Biochemist: The target is the type I-B CRISPR-associated protein Cas5 from Bacillus: MSANAALRVELYQQTACYKKPMAQKAKETYPLPPYSTVKGFLHYVLDANELIPMEISIQGTHEGKLFDLQTHHFYKSKEVTTMPMHVHMLKEISLIFHVRAEQSVLEQLQTALENINEAPSIGRREDLAVIENVKLVTLNERHTKEILTLKNDIYVPRYSIADRLDYMNYKGISYRLNTVYQVKQGIRTWETVQTQFFRKGEGLNSPQYMEDEDGHIVFFHAL

The starting design is a 65-residue minibinder: MRKLYNVYIKDSEGKFLFEDAVPLKDPDDIYQYALDFGFYKAIDDKTFLGFDKDNEKLVMIFEER

Predicted complex (target, then binder):
Amino acid sequence: MSANAALRVELYQQTACYKKPMAQKAKETYPLPPYSTVKGFLHYVLDANELIPMEISIQGTHEGKLFDLQTHHFYKSKEVTTMPMHVHMLKEISLIFHVRAEQSVLEQLQTALENINEAPSIGRREDLAVIENVKLVTLNERHTKEILTLKNDIYVPRYSIADRLDYMNYKGISYRLNTVYQVKQGIRTWETVQTQFFRKGEGLNSPQYMEDEDGHIVFFHAL
Amino acid sequence: MRKLYNVYIKDSEGKFLFEDAVPLKDPDDIYQYALDFGFYKAIDDKTFLGFDKDNEKLVMIFEER
């Protein structure tokens, strides 16, 4: 695949919840959709009949959180426990995905997104996404010995972080994000990636990174 | 309104793997659960197709208890 081309997808959601697994006291949201969710969305758009190799970068902004109290039933052994649970939602969400894949896949994805008849969902089924822009872009490799100030909230795979101080000093938020799964011998397991979440305005020391022609900073993970 | 669902994964050989029993709100939580696990292609409201790392076709099934 060409390292110089990617499809940039810009989306808006009024509200969304990108559910964290294993939350016991609240239905918490990731600050951006995890890799597995974005992969699922892209395969949905492609109407794919196989797992398609792709690299994904995920960034965006939102204007805050909403909290909603709901009653939840927890299944514990053979008994059901009921307790109130807060559901966290993000509001006024702008997402930017960059996708690298075979050129034909990028063209199919662009066509599918441009001709989409019904708003898709990312997160809950009611978390409708409006496709705002779809553009084939050129990527350039960048390196700086200075601090790179991030322009959006972004997931950066830990292996892409050049200076260990950008995650050893509790900078950003560490997540182990699901990517793809495998079923072997009746056991489903996730592959994960250790990922650092950074907010808009945070800096990275001396990174090597990709930048698109419109100045978006891009960090891919291959799925 | 939340209902209690058994969640199964049917592998390519037709064997069922019990995944979990979860309270879910139709259709919002069912869709989110399926999509988050990479079962992006709905066959019906409670049956979703996905592919694992080895391109094995898998089906996630939600069965109300």
């Amino acid at each position: 695949m060409s390292a110089n081309a990617a499809l940039r997808v810009e989306l808006y959601q009024q509200t969304a919840c990108y559910k964290k697994p294993m939350a016991q006291k609240a239905k918490e949201t990731y600050p951006l959709p995890p890799y597995s969710t974005v992969k699922g969305f892209l395969h949905y758009v492609l109407d794919a009949n196989e797992l398609i190799p792709m690299e994904i970068s995920i960034q965006g902004t939102h204007e805050g959180k909403l909290f909603d109290l709901q009653t939840h039933h927890f299944y514990k052994s053979k008994e059901v426990t009921t307790m109130p649970m807060h559901v966290h939602m993000l509001k006024e969400i702008s997402l930017i995905f960059h996708v690298r894949a075979e050129q034909s896949v990028l063209e199919q994805l662009q066509t599918a997104l441009e001709n989409i008849n019904e708003a898709p969902s990312i997160g809950r089924r009611e978390d409708l996404a409006v496709i705002e822009n779809v553009k084939l872009v050129t990527l350039n490799e960048r390196h700086t010995k200075e601090i790179l100030t991030l322009k959006n909230d972004i997931y950066v795979p830990r292996y892409s972080i050049a200076d260990r101080l950008d995650y050893m000093n509790y900078k950003g938020i560490s997540y182990r994000l699901n990517t793809v799964y495998q079923v072997k011998q009746g056991i489903r397991t996730w592959e994960t990636v250790q990922t650092q979440f950074f907010r808009k305005g945070e800096g990275l020391n001396s990174p090597q990174y990709m930048e698109d022609e419109d100045g978006h900073i891009v960090f891919f993970h291959a799925l | 309104m939340r209902k209690l669902y058994n969640v199964y994964i049917k592998d390519s050989e037709g064997k069922f793997l019990f995944e979990d029993a979860v309270p879910l709100k139709d259709p919002d939580d069912i869709y989110q659960y399926a999509l988050d696990f990479g079962f992006y292609k709905a066959i019906d409201d409670k049956t979703f197709l996905g592919f694992d790392k080895d391109n094995e076709k898998l089906v996630m099934i939600f069965e109300e208890r």

Where does it sit?

Structural biologist: The site includes a target helix carrying His43 and Tyr44, the loop from Asp47 to Leu51, and the stretch from Val180 to Glu191. It also takes in the target's strand around His73 and Tyr75 and its loops around Met22 and Arg125. All structures and binding effects here are computed, not measured. Each design is built on the best so far, the baseline, and compared with it.

Biochemist: What do the binder mutations D28S, F51Y and N55D do?

Structural biologist: Predicted binding is reduced, so the start remains the baseline. There, binder Phe51 lies against target Asn49 and Glu50, and binder Asn55 hydrogen-bonds to the backbone of target Leu51. An aspartate might be unwelcome so near Glu50, although D28S removes a like-charge pairing with target Glu126. The variant has no reliable pose, so the cause is uncertain.

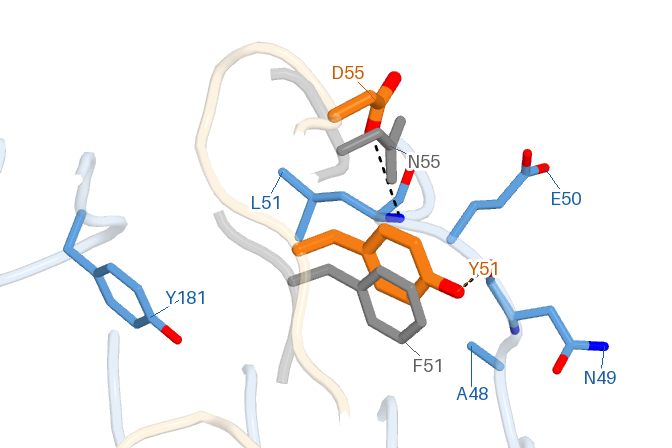
F51Y and N55D near target Asn49, Glu50 and Leu51, with old side chains gray, new ones orange and target residues blue. Here and below, any dashes link polar atoms that lie close in one sampled model; only those that persist from model to model count as bonds in the text.

Biochemist: And P23F, D36N and F37L?

Structural biologist: That combination is computed to be favorable and becomes the baseline. Binder Pro23 only grazes target His73, whereas the larger Phe23 rests on both His73 and Val80. Binder Asn36 trades the aspartate's hydrogen bonds with target Ser36 and Thr37 for one to the Gly123 backbone. Binder Leu37 touches target Arg188 and Trp190 more lightly than phenylalanine does. No single mutation can take the credit.

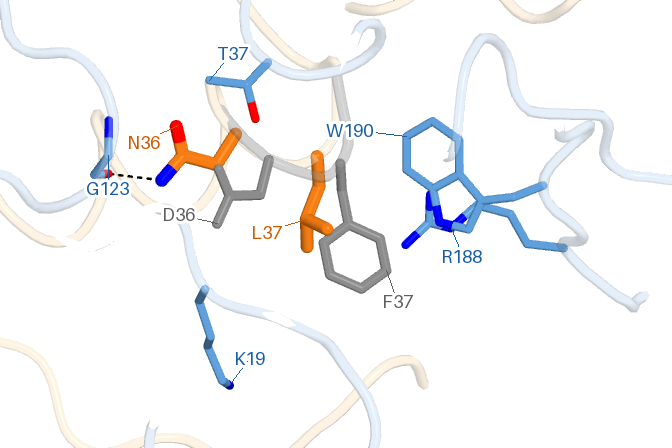
D36N and F37L with target Thr37, Gly123, Arg188 and Trp190.

Biochemist: How about L4R with L17K?

Structural biologist: Predicted binding is improved, and both carry forward. Binder Leu17 lies on target Val183 and Gly186; in a shifted pose, Lys17 lies along target Arg188 and hydrogen-bonds to its backbone. Lysine offers both a carbon chain for packing and a donor at its tip. Binder Arg4 keeps little of the leucine's contact with target Tyr75.

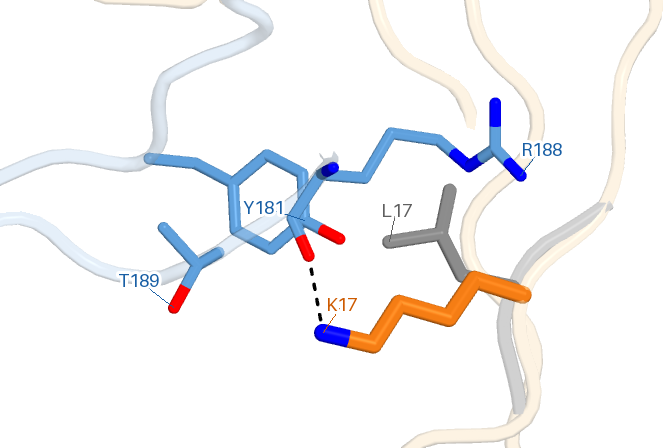
L17K near target Tyr181, Arg188 and Thr189, with the old binder laid onto the new pose.

Biochemist: What happens with G38T?

Structural biologist: It is predicted to be strongly deleterious and is dropped. Binder Gly38 sits in a loop that skims target Ser36, Lys39 and Gly40. The variant cannot be placed with confidence, but a branched side chain may lack room there, or strain a turn that glycine makes easily.

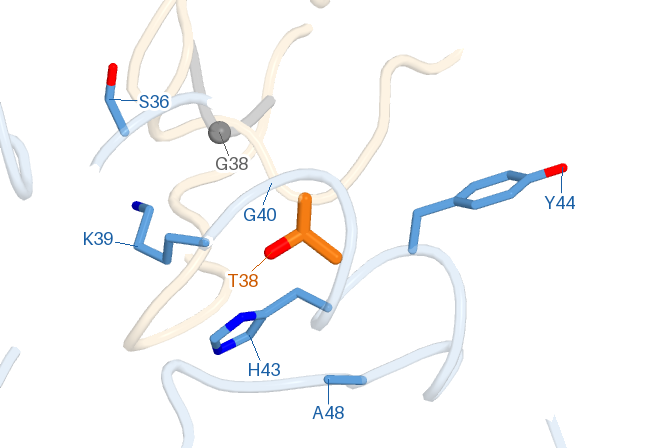
G38T laid onto the earlier pose, near target Ser36, Lys39 and Gly40.

Biochemist: And L37K with L58F?

Structural biologist: The predicted effect is strongly negative, with no dependable pose, so the baseline stays. Binder Leu37 rests on target Trp190, and binder Leu58 on target Tyr181. Lysine may put a charge in a nonpolar contact, or phenylalanine may crowd the tyrosine.

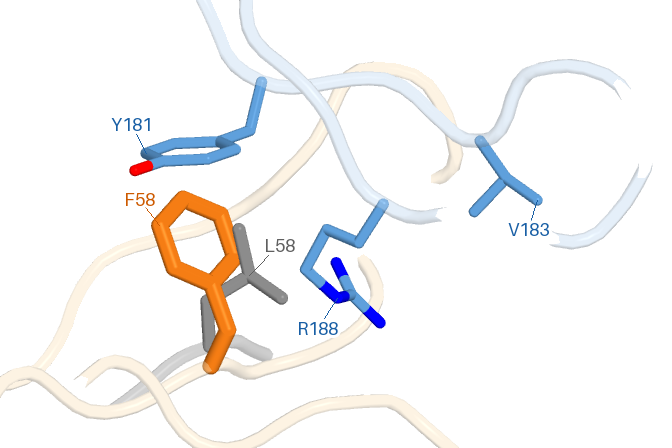
L58F beside target Tyr181, Val183 and Arg188.

Biochemist: What about D28Y, L37F and Y40G?

Structural biologist: Predicted binding is greatly reduced, and none is kept. In the baseline, binder Tyr40 nestles against target His43, Tyr44 and Ala48 and hydrogen-bonds to the Ala48 backbone. Glycine has no side chain to do that. The design also gives up binder Asp28's salt bridge to target Arg125 and enlarges the side chain on target Trp190. Its own pose is unresolved.

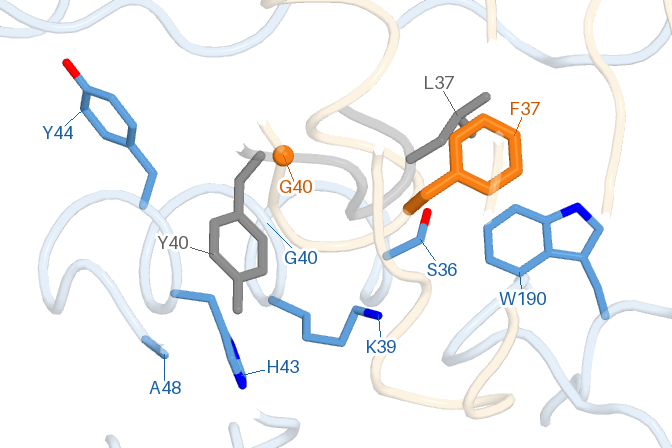
Y40G and L37F laid onto the earlier pose, with target His43, Tyr44, Ala48 and Trp190.

Biochemist: What does K17L do alone?

Structural biologist: It is computed to be unfavorable, so Lys17 stays. The pose shifts and leucine returns to target Val183 and Gly186, giving up the lysine's packing and backbone hydrogen bond at target Arg188. Binder Glu19 regains a salt bridge to that arginine, apparently without making up the difference. This isolates position 17 and supports lysine in this background.

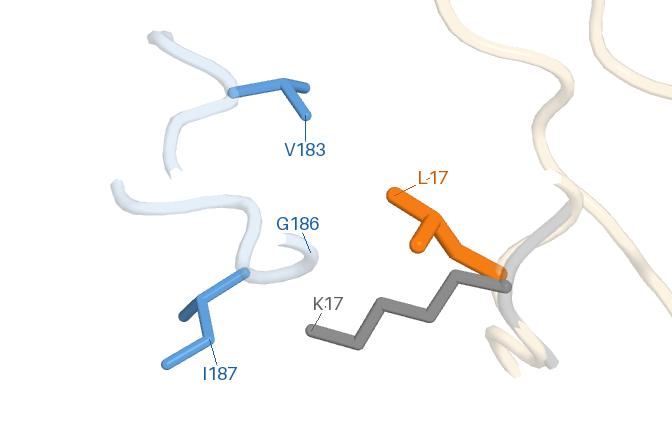
K17L near target Val183, Gly186 and Ile187, with the old binder laid onto the new pose.

Biochemist: How do I9Q and D20E fare?

Structural biologist: They are predicted to be very harmful and are left behind. Binder Ile9 lies against target Tyr181, while binder Asp20 has no lasting target contact. Polar glutamine may suit the ring poorly or unsettle the binder's strand, but there is no trustworthy pose to check.

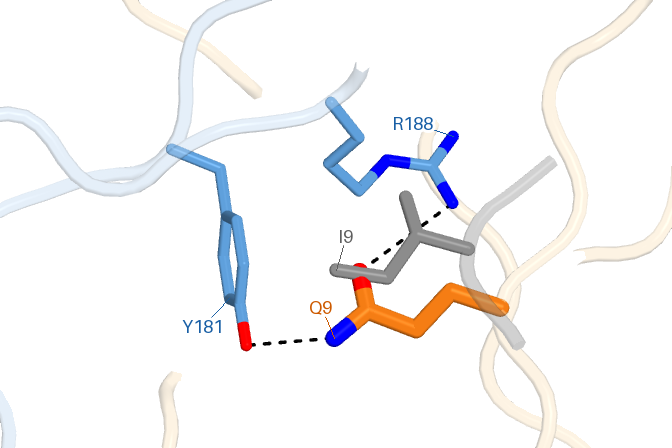
I9Q beside target Tyr181 and Arg188.

Biochemist: And R4M, D11I and K41R?

Structural biologist: The predicted effect is negative, and the baseline holds. Binder Arg41 keeps the lysine's links to target Asp47 and Asn49 and adds hydrogen bonds to the Asp47 and Ala48 backbones. However, binder Ile11 replaces a salt bridge to target Arg188 with simple packing, and binder Met4 loses touch with target Tyr75. The lost charge pair may outweigh the added bonds.

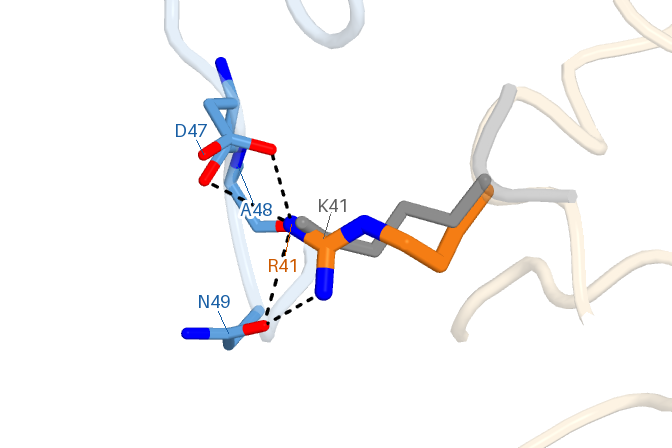
K41R with target Asp47, Ala48 and Asn49.

Biochemist: What about L35W?

Structural biologist: That mutation is computed to be highly unfavorable, so leucine stays. From the binder's helix, Leu35 fits against target Gly40 and Tyr44. No convincing pose emerges with tryptophan, which is plausibly too bulky for the space between the helices.

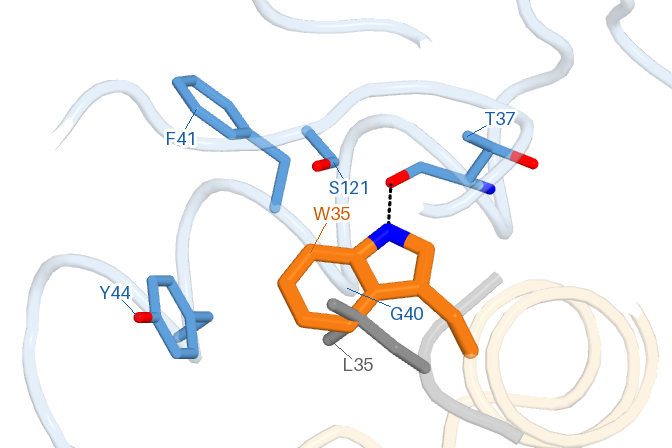
L35W near target Gly40, Phe41 and Tyr44.

Biochemist: What comes of R4L, F18E and Y31K?

Structural biologist: They are predicted to be beneficial and form the new baseline. Binder Leu4 restores packing on target Tyr75. Binder Phe18 has no stable partner, but Glu18 forms a salt bridge with target Arg188. Binder Lys31 keeps the tyrosine's contact with target Tyr44 and adds a hydrogen bond to it. Each looks useful, though their shares cannot be separated.

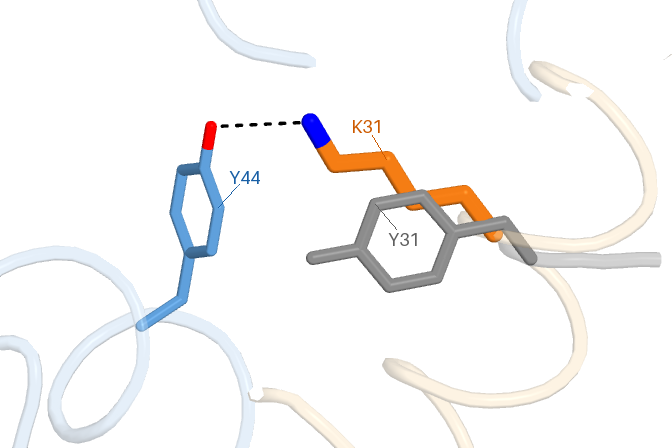
Y31K beside target Tyr44.

Biochemist: And R2L?

Structural biologist: The predicted effect is positive, and Leu2 joins the baseline. Binder Arg2 only brushes target His73, while leucine settles against it, and binder Phe23 gains contact with target Tyr75. This aromatic patch seems to prefer a nonpolar partner, even though binder Gln32 loses its contacts with target Ser121.

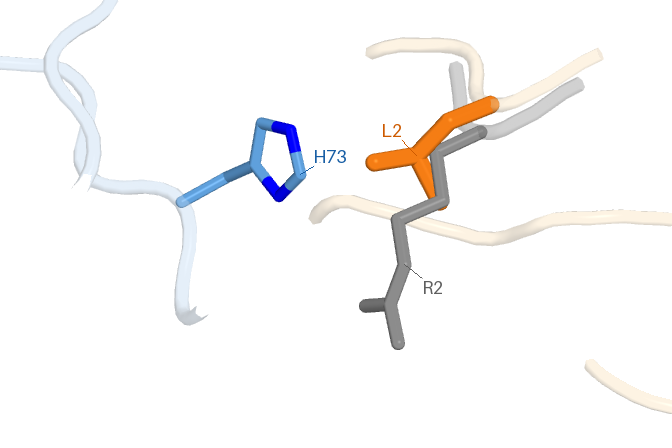
R2L beside target His73.

Biochemist: How about D29Y, Y40D and D52F?

Structural biologist: Predicted binding is sharply reduced, the pose is uncertain, and the design is set aside. Aspartate probably cannot replace binder Tyr40's ring against target His43 and Tyr44. Phenylalanine cannot make binder Asp52's side-chain hydrogen bonds, and that residue normally bonds to the backbone of target Val183. Binder Asp29 hardly reaches target Arg125, making it a less obvious suspect.

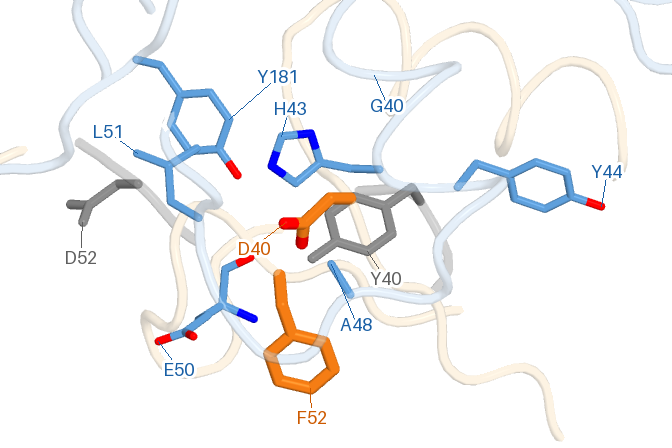
D52F and Y40D laid onto the earlier pose, with target His43, Tyr44, Ala48 and Tyr181.

Biochemist: And L35V, Y40R and N55L?

Structural biologist: The set is predicted to be severely deleterious and is not kept. Valine shortens binder Leu35, which reaches target Tyr44; arginine replaces binder Tyr40's ring on the same target helix; and leucine removes the amide of binder Asn55, which bonds to target Leu51's backbone. Without a credible pose, any of these could be responsible.

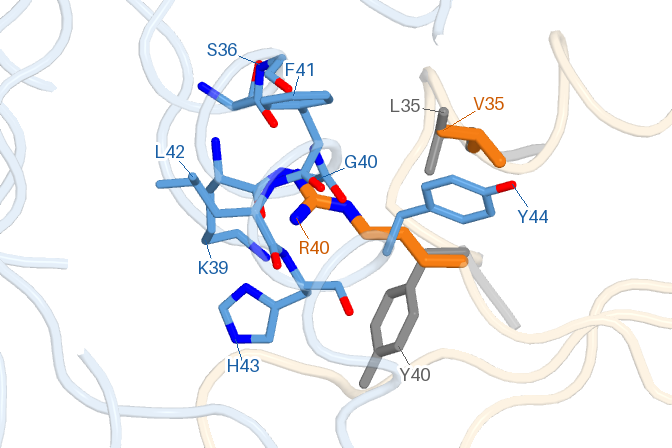
Y40R and L35V laid onto the earlier pose, near target Gly40, His43 and Tyr44.

Biochemist: What do L2R, Q32I and L37F give?

Structural biologist: A strongly negative predicted effect, so the baseline stands. Binder Ile32 touches target Ser121 and Arg125 but lacks the glutamine's hydrogen bond to the Gly123 backbone. Binder Phe37 keeps the leucine's contacts with target Pro21 and Met22 but loses Arg188, and binder Arg2 again scarcely meets target His73. The pose also shifts, and binder Asp52 loses its bond to target Val183.

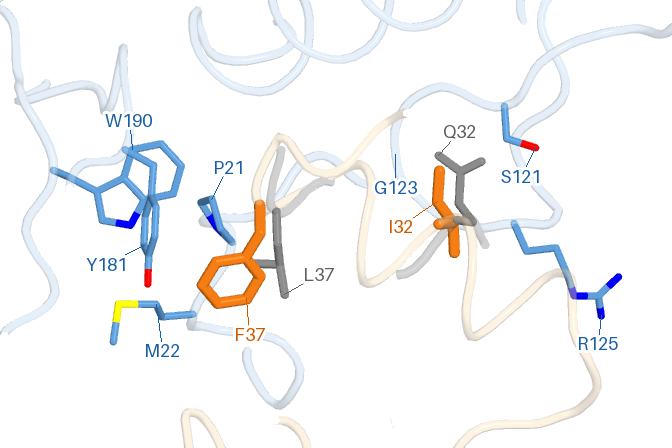
Q32I and L37F with target Pro21, Met22, Ser121, Gly123 and Arg125.

Biochemist: What about E18M, Q32N and F51S?

Structural biologist: They are computed to be very unfavorable, and none carries forward. Binder Met18 loses the glutamate's salt bridge to target Arg188. Binder Asn32 still touches target Arg125 but no longer bonds to Gly123, perhaps because it is shorter than glutamine. Binder Ser51 bonds to the backbone of target Leu51, but the phenylalanine's packing on target Asn49 and Glu50 is gone.

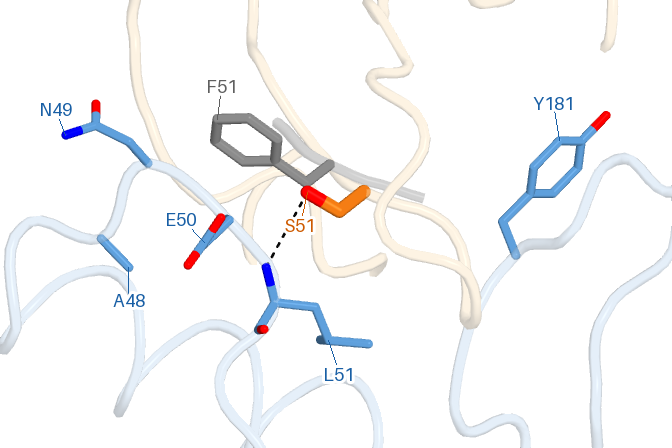
F51S near target Asn49, Glu50 and Leu51.

Biochemist: And F39L?

Structural biologist: It is predicted to be very harmful, so Phe39 stays. This binder loop residue leans on target Tyr181. Leucine is also hydrophobic, yet yields no reliable pose, suggesting that the ring's size or flatness matters to the contact or to the loop's shape.

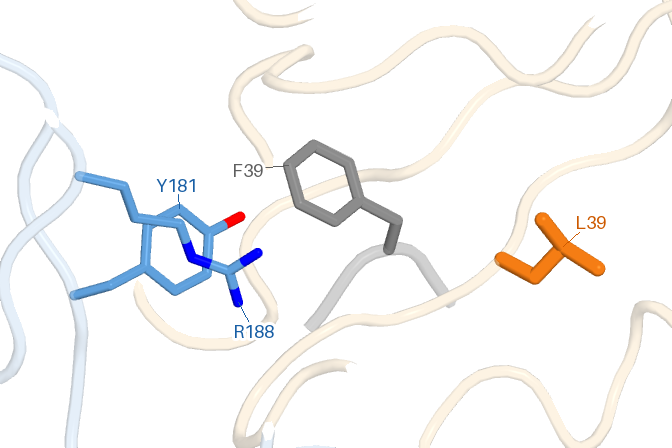
F39L laid onto the earlier pose, beside target Tyr181 and Arg188.

Biochemist: How do E19W, K31Y and K53Y fare?

Structural biologist: Predicted binding is much reduced, and the baseline is retained. Binder Lys53 lies on target Val180, pairs backbones with Tyr181 and forms a salt bridge with Glu191, which tyrosine cannot do. The design also replaces binder Lys31, bonded to target Tyr44, and adds bulk where binder Glu19 meets target Met22. Its placement is too uncertain to say which matters most.

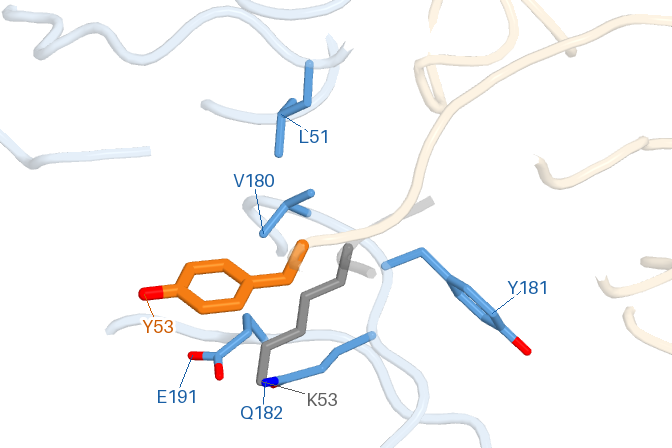
K53Y with target Val180, Tyr181 and Glu191.

Biochemist: Which design is best overall?

Structural biologist: The one carrying R2L, L17K, F18E, P23F, Y31K, D36N and F37L. Its predicted binding is greatly improved over the start, and its interface is modelled with confidence: MLKLYNVYIKDSEGKFKEEDAVFLKDPDDIKQYALNLGFYKAIDDKTFLGFDKDNEKLVMIFEER

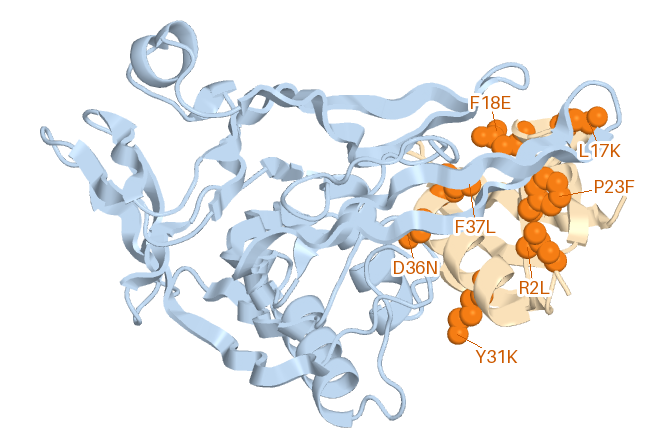
The whole final complex, with the target pale blue, the binder pale orange and side chains that differ from the start as orange spheres.

Biochemist: So what does this target want from a binder?

Structural biologist: The predictions favor nonpolar binder residues, Leu2, Leu4 and Phe23, over the target's His73 and Tyr75 patch. They favor binder rings at Phe39 against target Tyr181, Tyr40 against target His43 and Tyr44, and Phe51 against target Asn49 and Glu50, with leucines at binder positions 35 and 37.

Around that packing, they favor complementary charges: binder Glu18, Lys41 and Lys53 opposite target Arg188, Asp47 and Glu191, respectively. Binder Gln32, Asn36, Asp52 and Asn55 supply hydrogen bonds to the target backbone, and lysine is preferred at binder positions 17 and 31.

Single mutations give the clearest warnings for the binder: avoid threonine in place of Gly38, tryptophan at 35, leucine at 17 or 39, and arginine at 2. The predictions also disfavor every design that replaces binder Tyr40 or Gln32, although those mutations always come with others.